Designing a nanobody against a Pseudomonas antibiotic biosynthesis monooxygenase

A leucine on a helix of the Pseudomonas antibiotic biosynthesis monooxygenase lay at the centre of the site, where a nanobody's loops and framework met on the target. All structures and outcomes described here were computed rather than measured, and real binding may differ.

Target sequence: MIDVVVEIACQPGRRQQVLDAVLANQARVQAEVGCLAYRPLVDVAAGLPEQQQDGDGLVVLEQWQSLKHRQAHLASPHMLDFQRDTGEWIQQVRLRVLASP

Starting nanobody: EVQLVESGGGLVQPGRSLTLSCAASGFSFDSPVMGWYRQAPGKQRELVAAILEDITSQADSVKGRFTISRDNAKNSIYLQMNSLRPEDTALYYCALFATVRPGGPLRWKIYWGQGTQVTVSS

Structure prediction before any mutation:
Amino acid sequence: MIDVVVEIACQPGRRQQVLDAVLANQARVQAEVGCLAYRPLVDVAAGLPEQQQDGDGLVVLEQWQSLKHRQAHLASPHMLDFQRDTGEWIQQVRLRVLASP
Amino acid sequence: EVQLVESGGGLVQPGRSLTLSCAASGFSFDSPVMGWYRQAPGKQRELVAAILEDITSQADSVKGRFTISRDNAKNSIYLQMNSLRPEDTALYYCALFATVRPGGPLRWKIYWGQGTQVTVSS
């Protein structure tokens, strides 16, 4: 079981378009073999001094049965179409690939 | 600079086979996602098949008929197209999906070839 944290920094004024595209793809990704979770998220103002917030950013929390399953996800038609359609709106993508110790 | 050169297009009769090739150069990415898109007249460009290492995917419309493969030594991908139909008539583009740093943060970028025409007609 692999947990992945995807942080997407969008170009100014483009987060909603990227978020709309992520949400439009959500059901298809959740139906992929080996997808255990696919959860697009945005910051909530919680009033915590430790809190990091980014008004142009979004996070996708993912769980996959294995790295191989996630590789198949990256090569899927709907994810490649997503990259084609959103690439100009995305400033940066950062990933953490994680497992239980 | 990334360059993608397609070849192998042509005029073929329905039911016949054709192999497209795409030679890639000008990059140092390890195992990028590469694929084939096609665009018929008046239609949107659509994904046909993609490959990442040994993992492949195909559009539903071509499953069982088209096979994508890769030759790492030649830095090339291929599309074997069997049982061709008139509906497969399109301009076929090679695509490479990369992450680049154009003097700033990482961005996604798609590189496209010039396209090779496939025409399926009697």
């Amino acid at each position: 079981m692999i947990d992945v944290v995807v942080e997407i920094a969008c170009q100014p004024g483009r987060r909603q378009q990227v978020l709309d595209a992520v949400l439009a793809n959500q059901a298809r990704v959740q139906a992929e073999v080996g997808c255990l979770a696919y959860r697009p998220l945005v910051d909530v103002a919680a009033g915590l001094p430790e809190q990091q917030q980014d008004g142009d950013g979004l996070v996708v929390l993912e769980q996959w049965q294995s790295l191989k399953h996630r590789q198949a996800h990256l090569a899927s038609p709907h994810m490649l179409d997503f990259q084609r359609d959103t690439g100009e709106w995305i400033q940066q993508v950062r990933l953490r690939v994680l497992a239980s110790p | 600079e990334v360059q993608l050169v397609e070849s192998g297009g042509g005029l073929v009769q329905p039911g016949r086979s054709l192999t497209l090739s795409c030679a890639a150069s000008g990059f140092s990415f390890d195992s990028p996602v590469m694929g084939w898109y096609r665009q018929a007249p008046g239609k949107q460009r659509e994904l046909v098949a993609a490959i990442l290492e040994d993992i492949t995917s195909q559009a539903d419309s071509v499953k069982g008929r088209f096979t994508i493969s890769r030759d790492n030594a030649k830095n090339s991908i291929y599309l074997q197209m069997n049982s061709l139909r008139p509906e497969d008539t399109a301009l076929y583009y090679c695509a490479l999906f990369a992450t680049v740093r154009p003097g700033g943060p990482l961005r996604w970028k798609i590189y496209w070839g010039q396209g090779t025409q496939v025409t399926v007609s009697s």

Numbering is sequential along each chain. That leucine, target L80, touched binder V33, L47 and F97. The binder's CDR2 loop lay along target K68 to P77, its framework met R84, and CDR3 reached the strand around V93. Each round altered the template, the best design so far, and substitutions were kept only when predicted binding improved.

Round 1 combined F97->P + L106->F in CDR3. F97 had rested against target L80 and Q83, while L106 had grazed Q91, Q92 and V93. Predicted binding was reduced. P97 kept L80 but lost Q83, and F106 lay against V93 with a hydrogen bond between their backbones. Losing the aromatic ring at 97 may have outweighed this and other new contacts, though the substitutions were not separated.

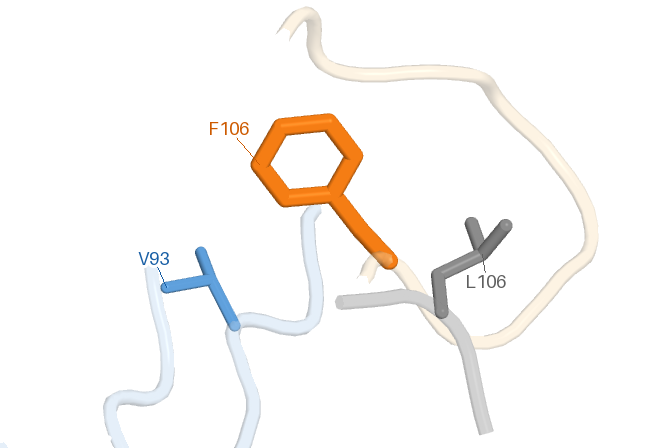
L106->F beside target V93, with the old binder laid onto the new pose, the old side chain gray, the new one orange and the target blue. In every panel, a dashed line is a polar contact in that particular model; some don't hold up in repeat predictions, and the text doesn't count them.

Round 2 made I55->R in CDR2, where isoleucine had nestled against target K68, Q71 and A72. Computed binding went down sharply. The complex could not be modelled reliably. A long, positive side chain probably suited neither the snug helical surface nor the charge of K68.

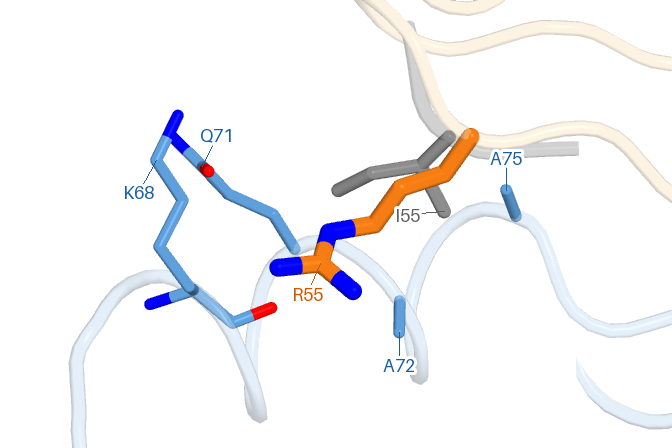
I55->R with target K68, Q71, A72 and A75.

Round 3 tried F97->H, changing the ring that touched target L80 and Q83. Predicted binding was unchanged, so F97 stayed. Histidine still lay against L80 and formed a hydrogen bond to Q83, suggesting that a flat ring served here even when partly polar.

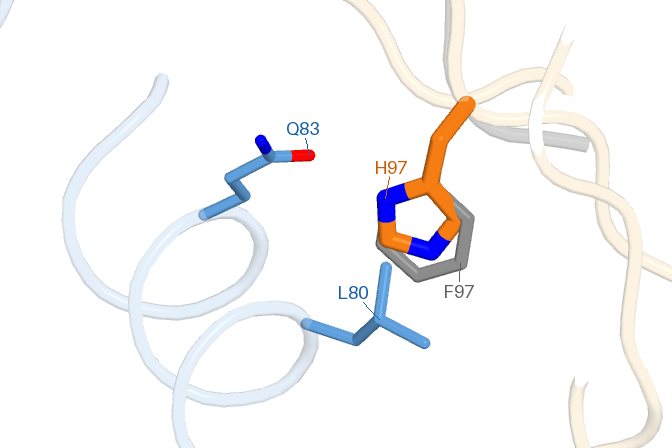
F97->H with target L80 and Q83.

Round 4 introduced A50->L at a CDR2 alanine that had only brushed target A75 and L80. The predicted effect was strongly negative. No dependable binding orientation emerged, perhaps because leucine needed more room than the gap between the proteins offered.

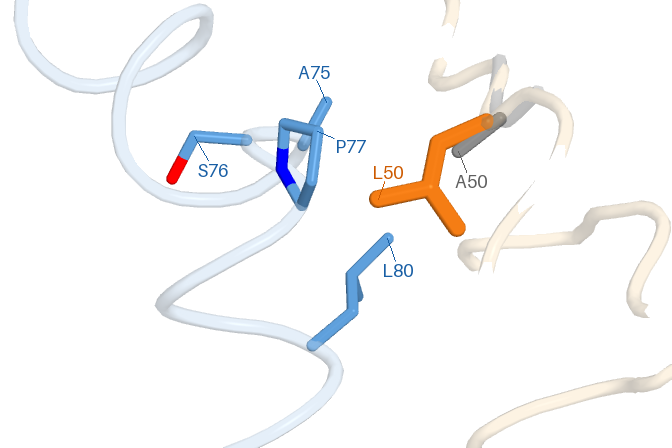
A50->L laid onto the earlier design's pose, with target A75, S76, P77 and L80.

Round 5 paired L106->N + R107->K in CDR3. L106 had made glancing contact with target Q91 to V93, and R107 with Q91. Predicted binding improved, and both substitutions entered the template. N106 lay against Q92 and formed a backbone-to-backbone hydrogen bond with V93, while K107 bonded to the backbone of I90. A strand's edge offers free backbone groups, and together the substitutions probably fastened the loop to them.

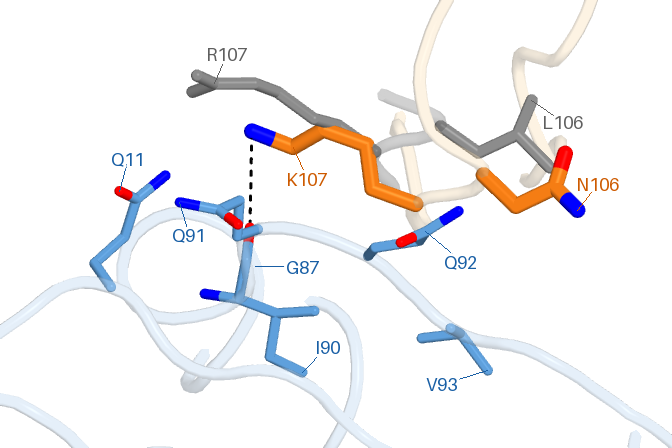
L106->N + R107->K with target G87, I90, Q91, Q92 and V93.

Round 6 made I110->R at a CDR3 residue that had leaned on target R84. This was predicted to impair binding severely. The binder could no longer be placed with confidence. Isoleucine can lie along the hydrocarbon part of an arginine, whereas a second arginine likely brought like charges together.

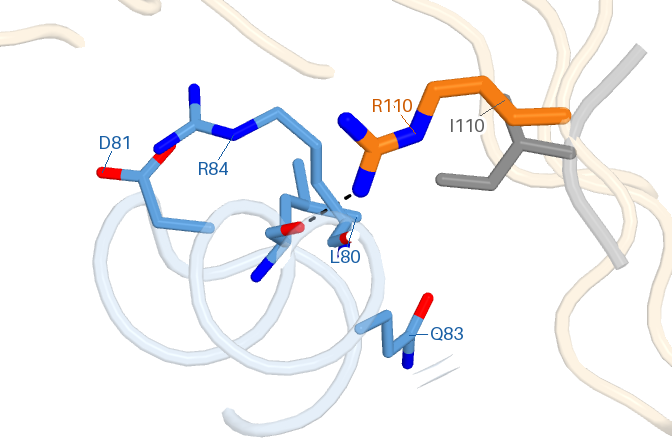
I110->R with target L80, D81, Q83 and R84.

Round 7 combined E53->Y + S57->M in CDR2. E53 had scarcely reached target Q71, while S57 had touched P77 and hydrogen-bonded to the backbone of A75. Computed binding went down. Y53 settled against Q71 and M57 kept P77, but the bond to A75 disappeared. The missing serine hydroxyl was a plausible cause, although the tyrosine may have contributed.

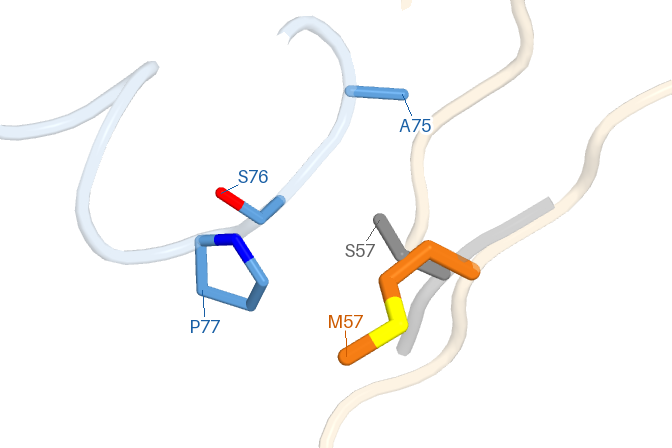
S57->M with target A75, S76 and P77.

Round 8 tested I55->D + F97->D. I55 had covered target K68, Q71 and A72, and F97 had covered L80 and Q83. Predicted binding was greatly reduced, and no credible complex was obtained. Aspartate is short and costly to remove from water, so it probably replaced nonpolar packing poorly at one or both positions, despite the positive K68 nearby.

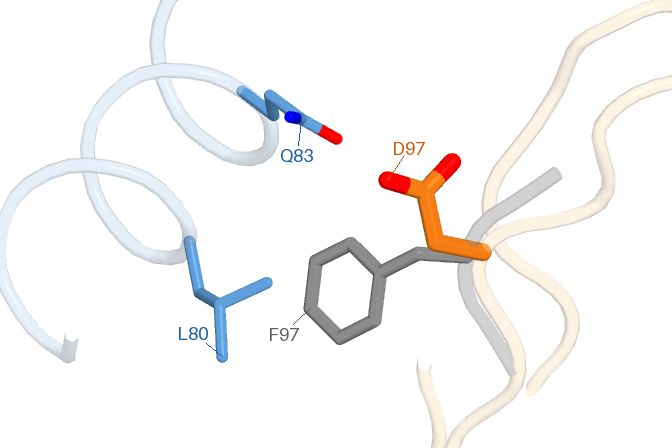
F97->D laid onto the earlier design's pose, with target L80 and Q83.

Round 9 made V33->D + K107->N. V33, in CDR1, had touched target L80, and K107 had bonded to the backbone of I90. Computed binding fell steeply. The structure was too uncertain to show new contacts. A charge beside the nonpolar L80, loss of the lysine's bond, or both could have been responsible.

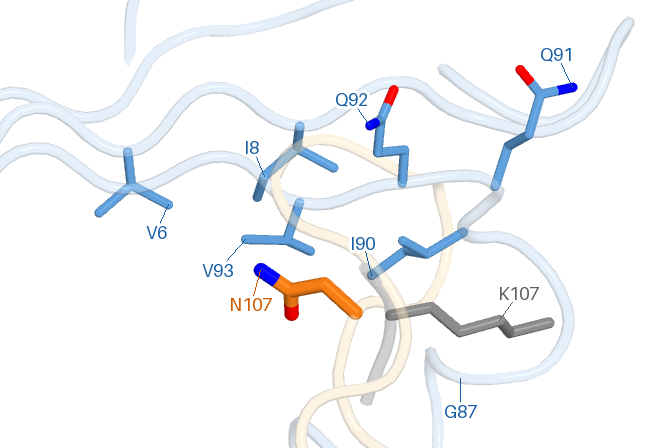
K107->N laid onto the earlier design's pose, with target G87 and I90 to V93.

Round 10 applied F97->G + K107->G to the ring against target L80 and Q83 and the lysine bonded to I90. The predicted effect was negative. G97 only skimmed Q83 and G107 made no lasting contact, although binder Y37 and I110 gained contacts nearby. Removing both side chains likely cost packing and hydrogen bonding, and may have loosened CDR3.

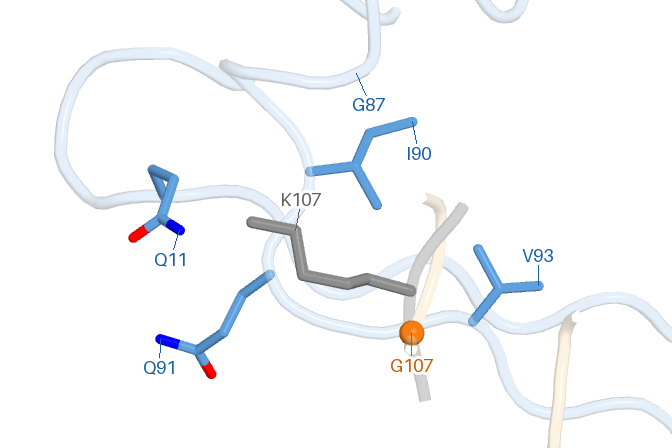
K107->G with target Q11, G87, I90, Q91 and V93.

Round 11 tried W108->N, at a CDR3 tryptophan seated among target F82, Q83, I90 and V93. The substitution was predicted to impair binding. Asparagine only grazed G87, I90 and V93, and binder N106 lost its backbone bond to V93. The large ring apparently both filled the space between helix and strand and steadied the neighbouring loop.

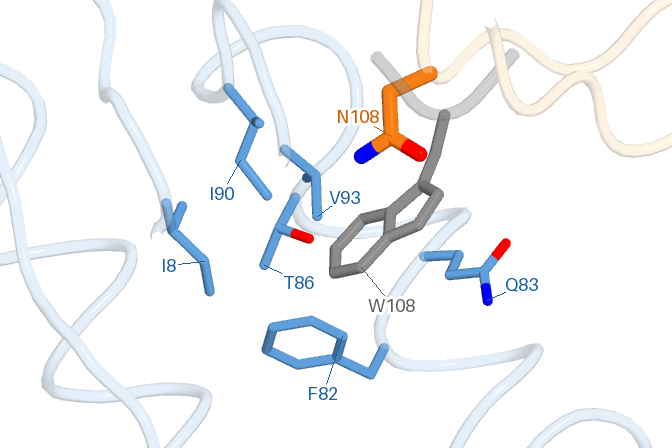
W108->N with target F82, Q83, T86, I90 and V93.

Round 12 combined D54->K + K107->T. D54, in CDR2, had formed a salt bridge with target K68, and K107 a hydrogen bond with I90. Predicted binding was reduced. Neither new residue held a steady contact, binder I55 parted from K68, and N106 lost its backbone bond to V93. Charge reversal and the shorter side chain may each have loosened one end of the interface.

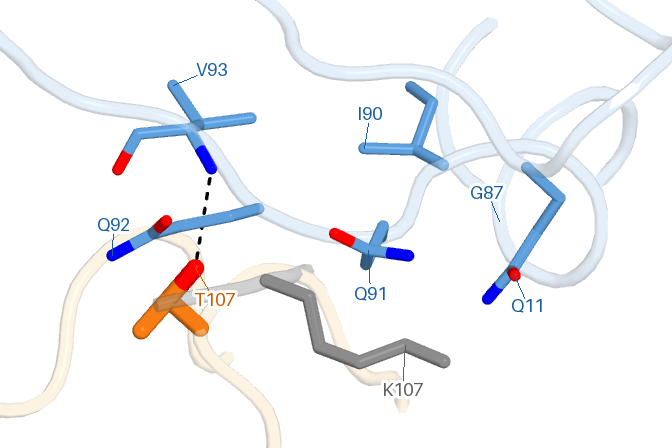
K107->T with target G87, I90, Q91, Q92 and V93.

Round 13 made V33->K at the CDR1 valine beside target L80. Computed binding went down. Lysine still touched L80 and added hydrogen bonds to Q83 and the backbone of L74; among other shifts, binder S57 lost contact with P77. The contacts alone did not explain the decline, but burying a charge may have cost more than the new bonds returned.

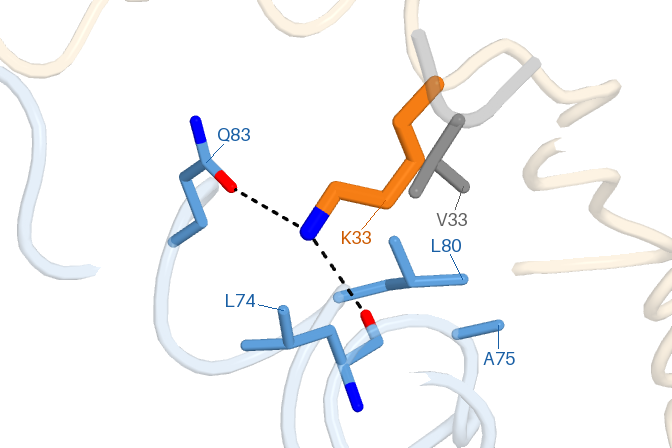
V33->K with target L74, A75, L80 and Q83.

Round 14 introduced L52->Q in CDR2, where leucine had rested on target Q71. The predicted effect was neutral, and L52 remained. Glutamine lightly touched Q71 and A75, while binder V33 gained contact with A75 and I55 lost K68. These small shifts may have offset one another.

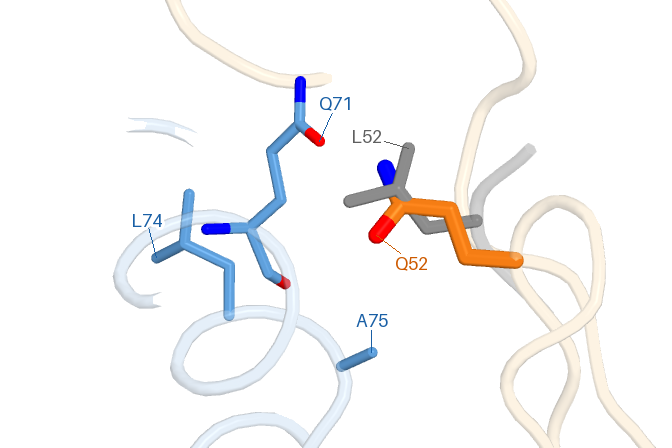
L52->Q with target Q71, L74 and A75.

Round 15 tested P105->L in CDR3. The proline had touched target Q92 in the starting design but had no steady contact in the template. Computed binding went up, and L105 was carried forward. Leucine lay against Q91 and Q92, probably because its longer side chain could reach the hydrocarbon portions of these glutamines. Releasing proline's backbone constraint may also have helped.

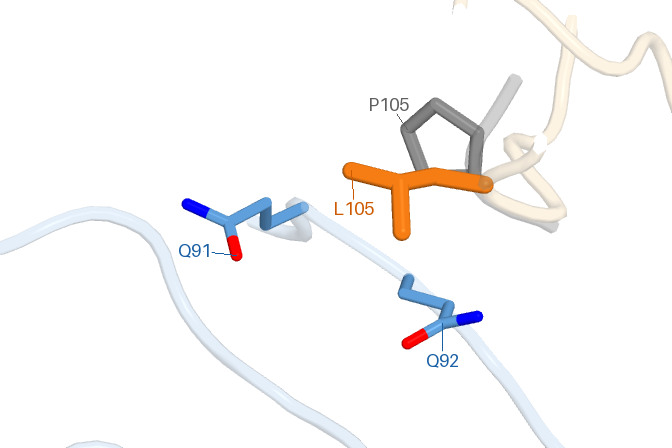
P105->L with target Q91 and Q92.

Round 16 made Q58->Y at a CDR2 residue in faint contact with target P77. Predicted binding was unchanged, and Q58 stayed. Tyrosine touched P77 just as faintly, suggesting a position too peripheral for the ring to matter.

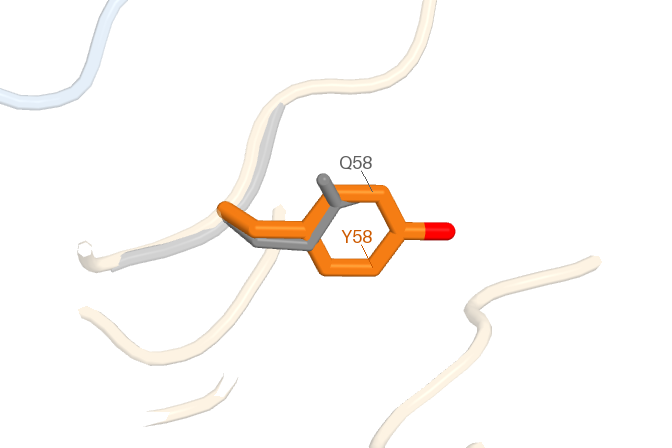
Q58->Y, with no target residue close enough to be drawn.

The best design overall carried P105->L + L106->N + R107->K. Its predicted binding was greatly improved over the start, and its interface was modelled with moderate confidence.

Final nanobody: EVQLVESGGGLVQPGRSLTLSCAASGFSFDSPVMGWYRQAPGKQRELVAAILEDITSQADSVKGRFTISRDNAKNSIYLQMNSLRPEDTALYYCALFATVRPGGLNKWKIYWGQGTQVTVSS

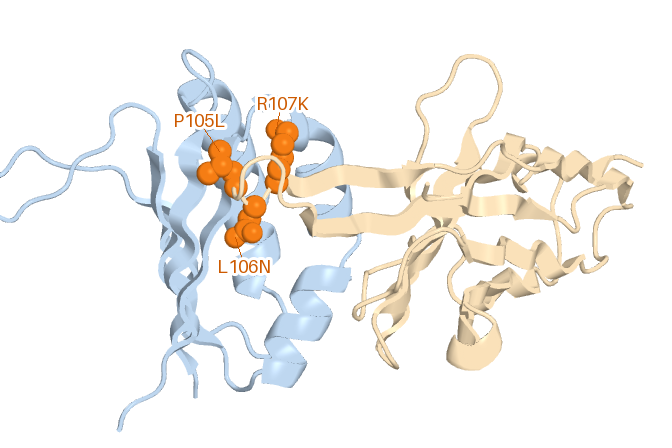
The whole final complex, with the target pale blue, the binder pale orange and the side chains that differ from the start as orange spheres.

The predictions favored a binder with uncharged packing against the target's helices: a compact nonpolar residue at 33 and an aromatic ring at 97 against L80, isoleucine at 55 beside K68 to A72, isoleucine at 110 along R84, and tryptophan at 108 between helix and strand. Binder position 50 appeared to need a small side chain, whereas 52 and 58 tolerated the changes tried.

The predicted gains came along the target's strand, from leucine at 105 against Q91 and Q92 and from the N106 and K107 pair, which in the final model hydrogen-bonded to the backbone of V93, G87 and I90. Paired substitutions also supported, less directly, keeping binder D54 opposite K68 and S57 beside A75. The predictions argued against charges in the packed positions, bulk at 50 and loss of the large ring at 108.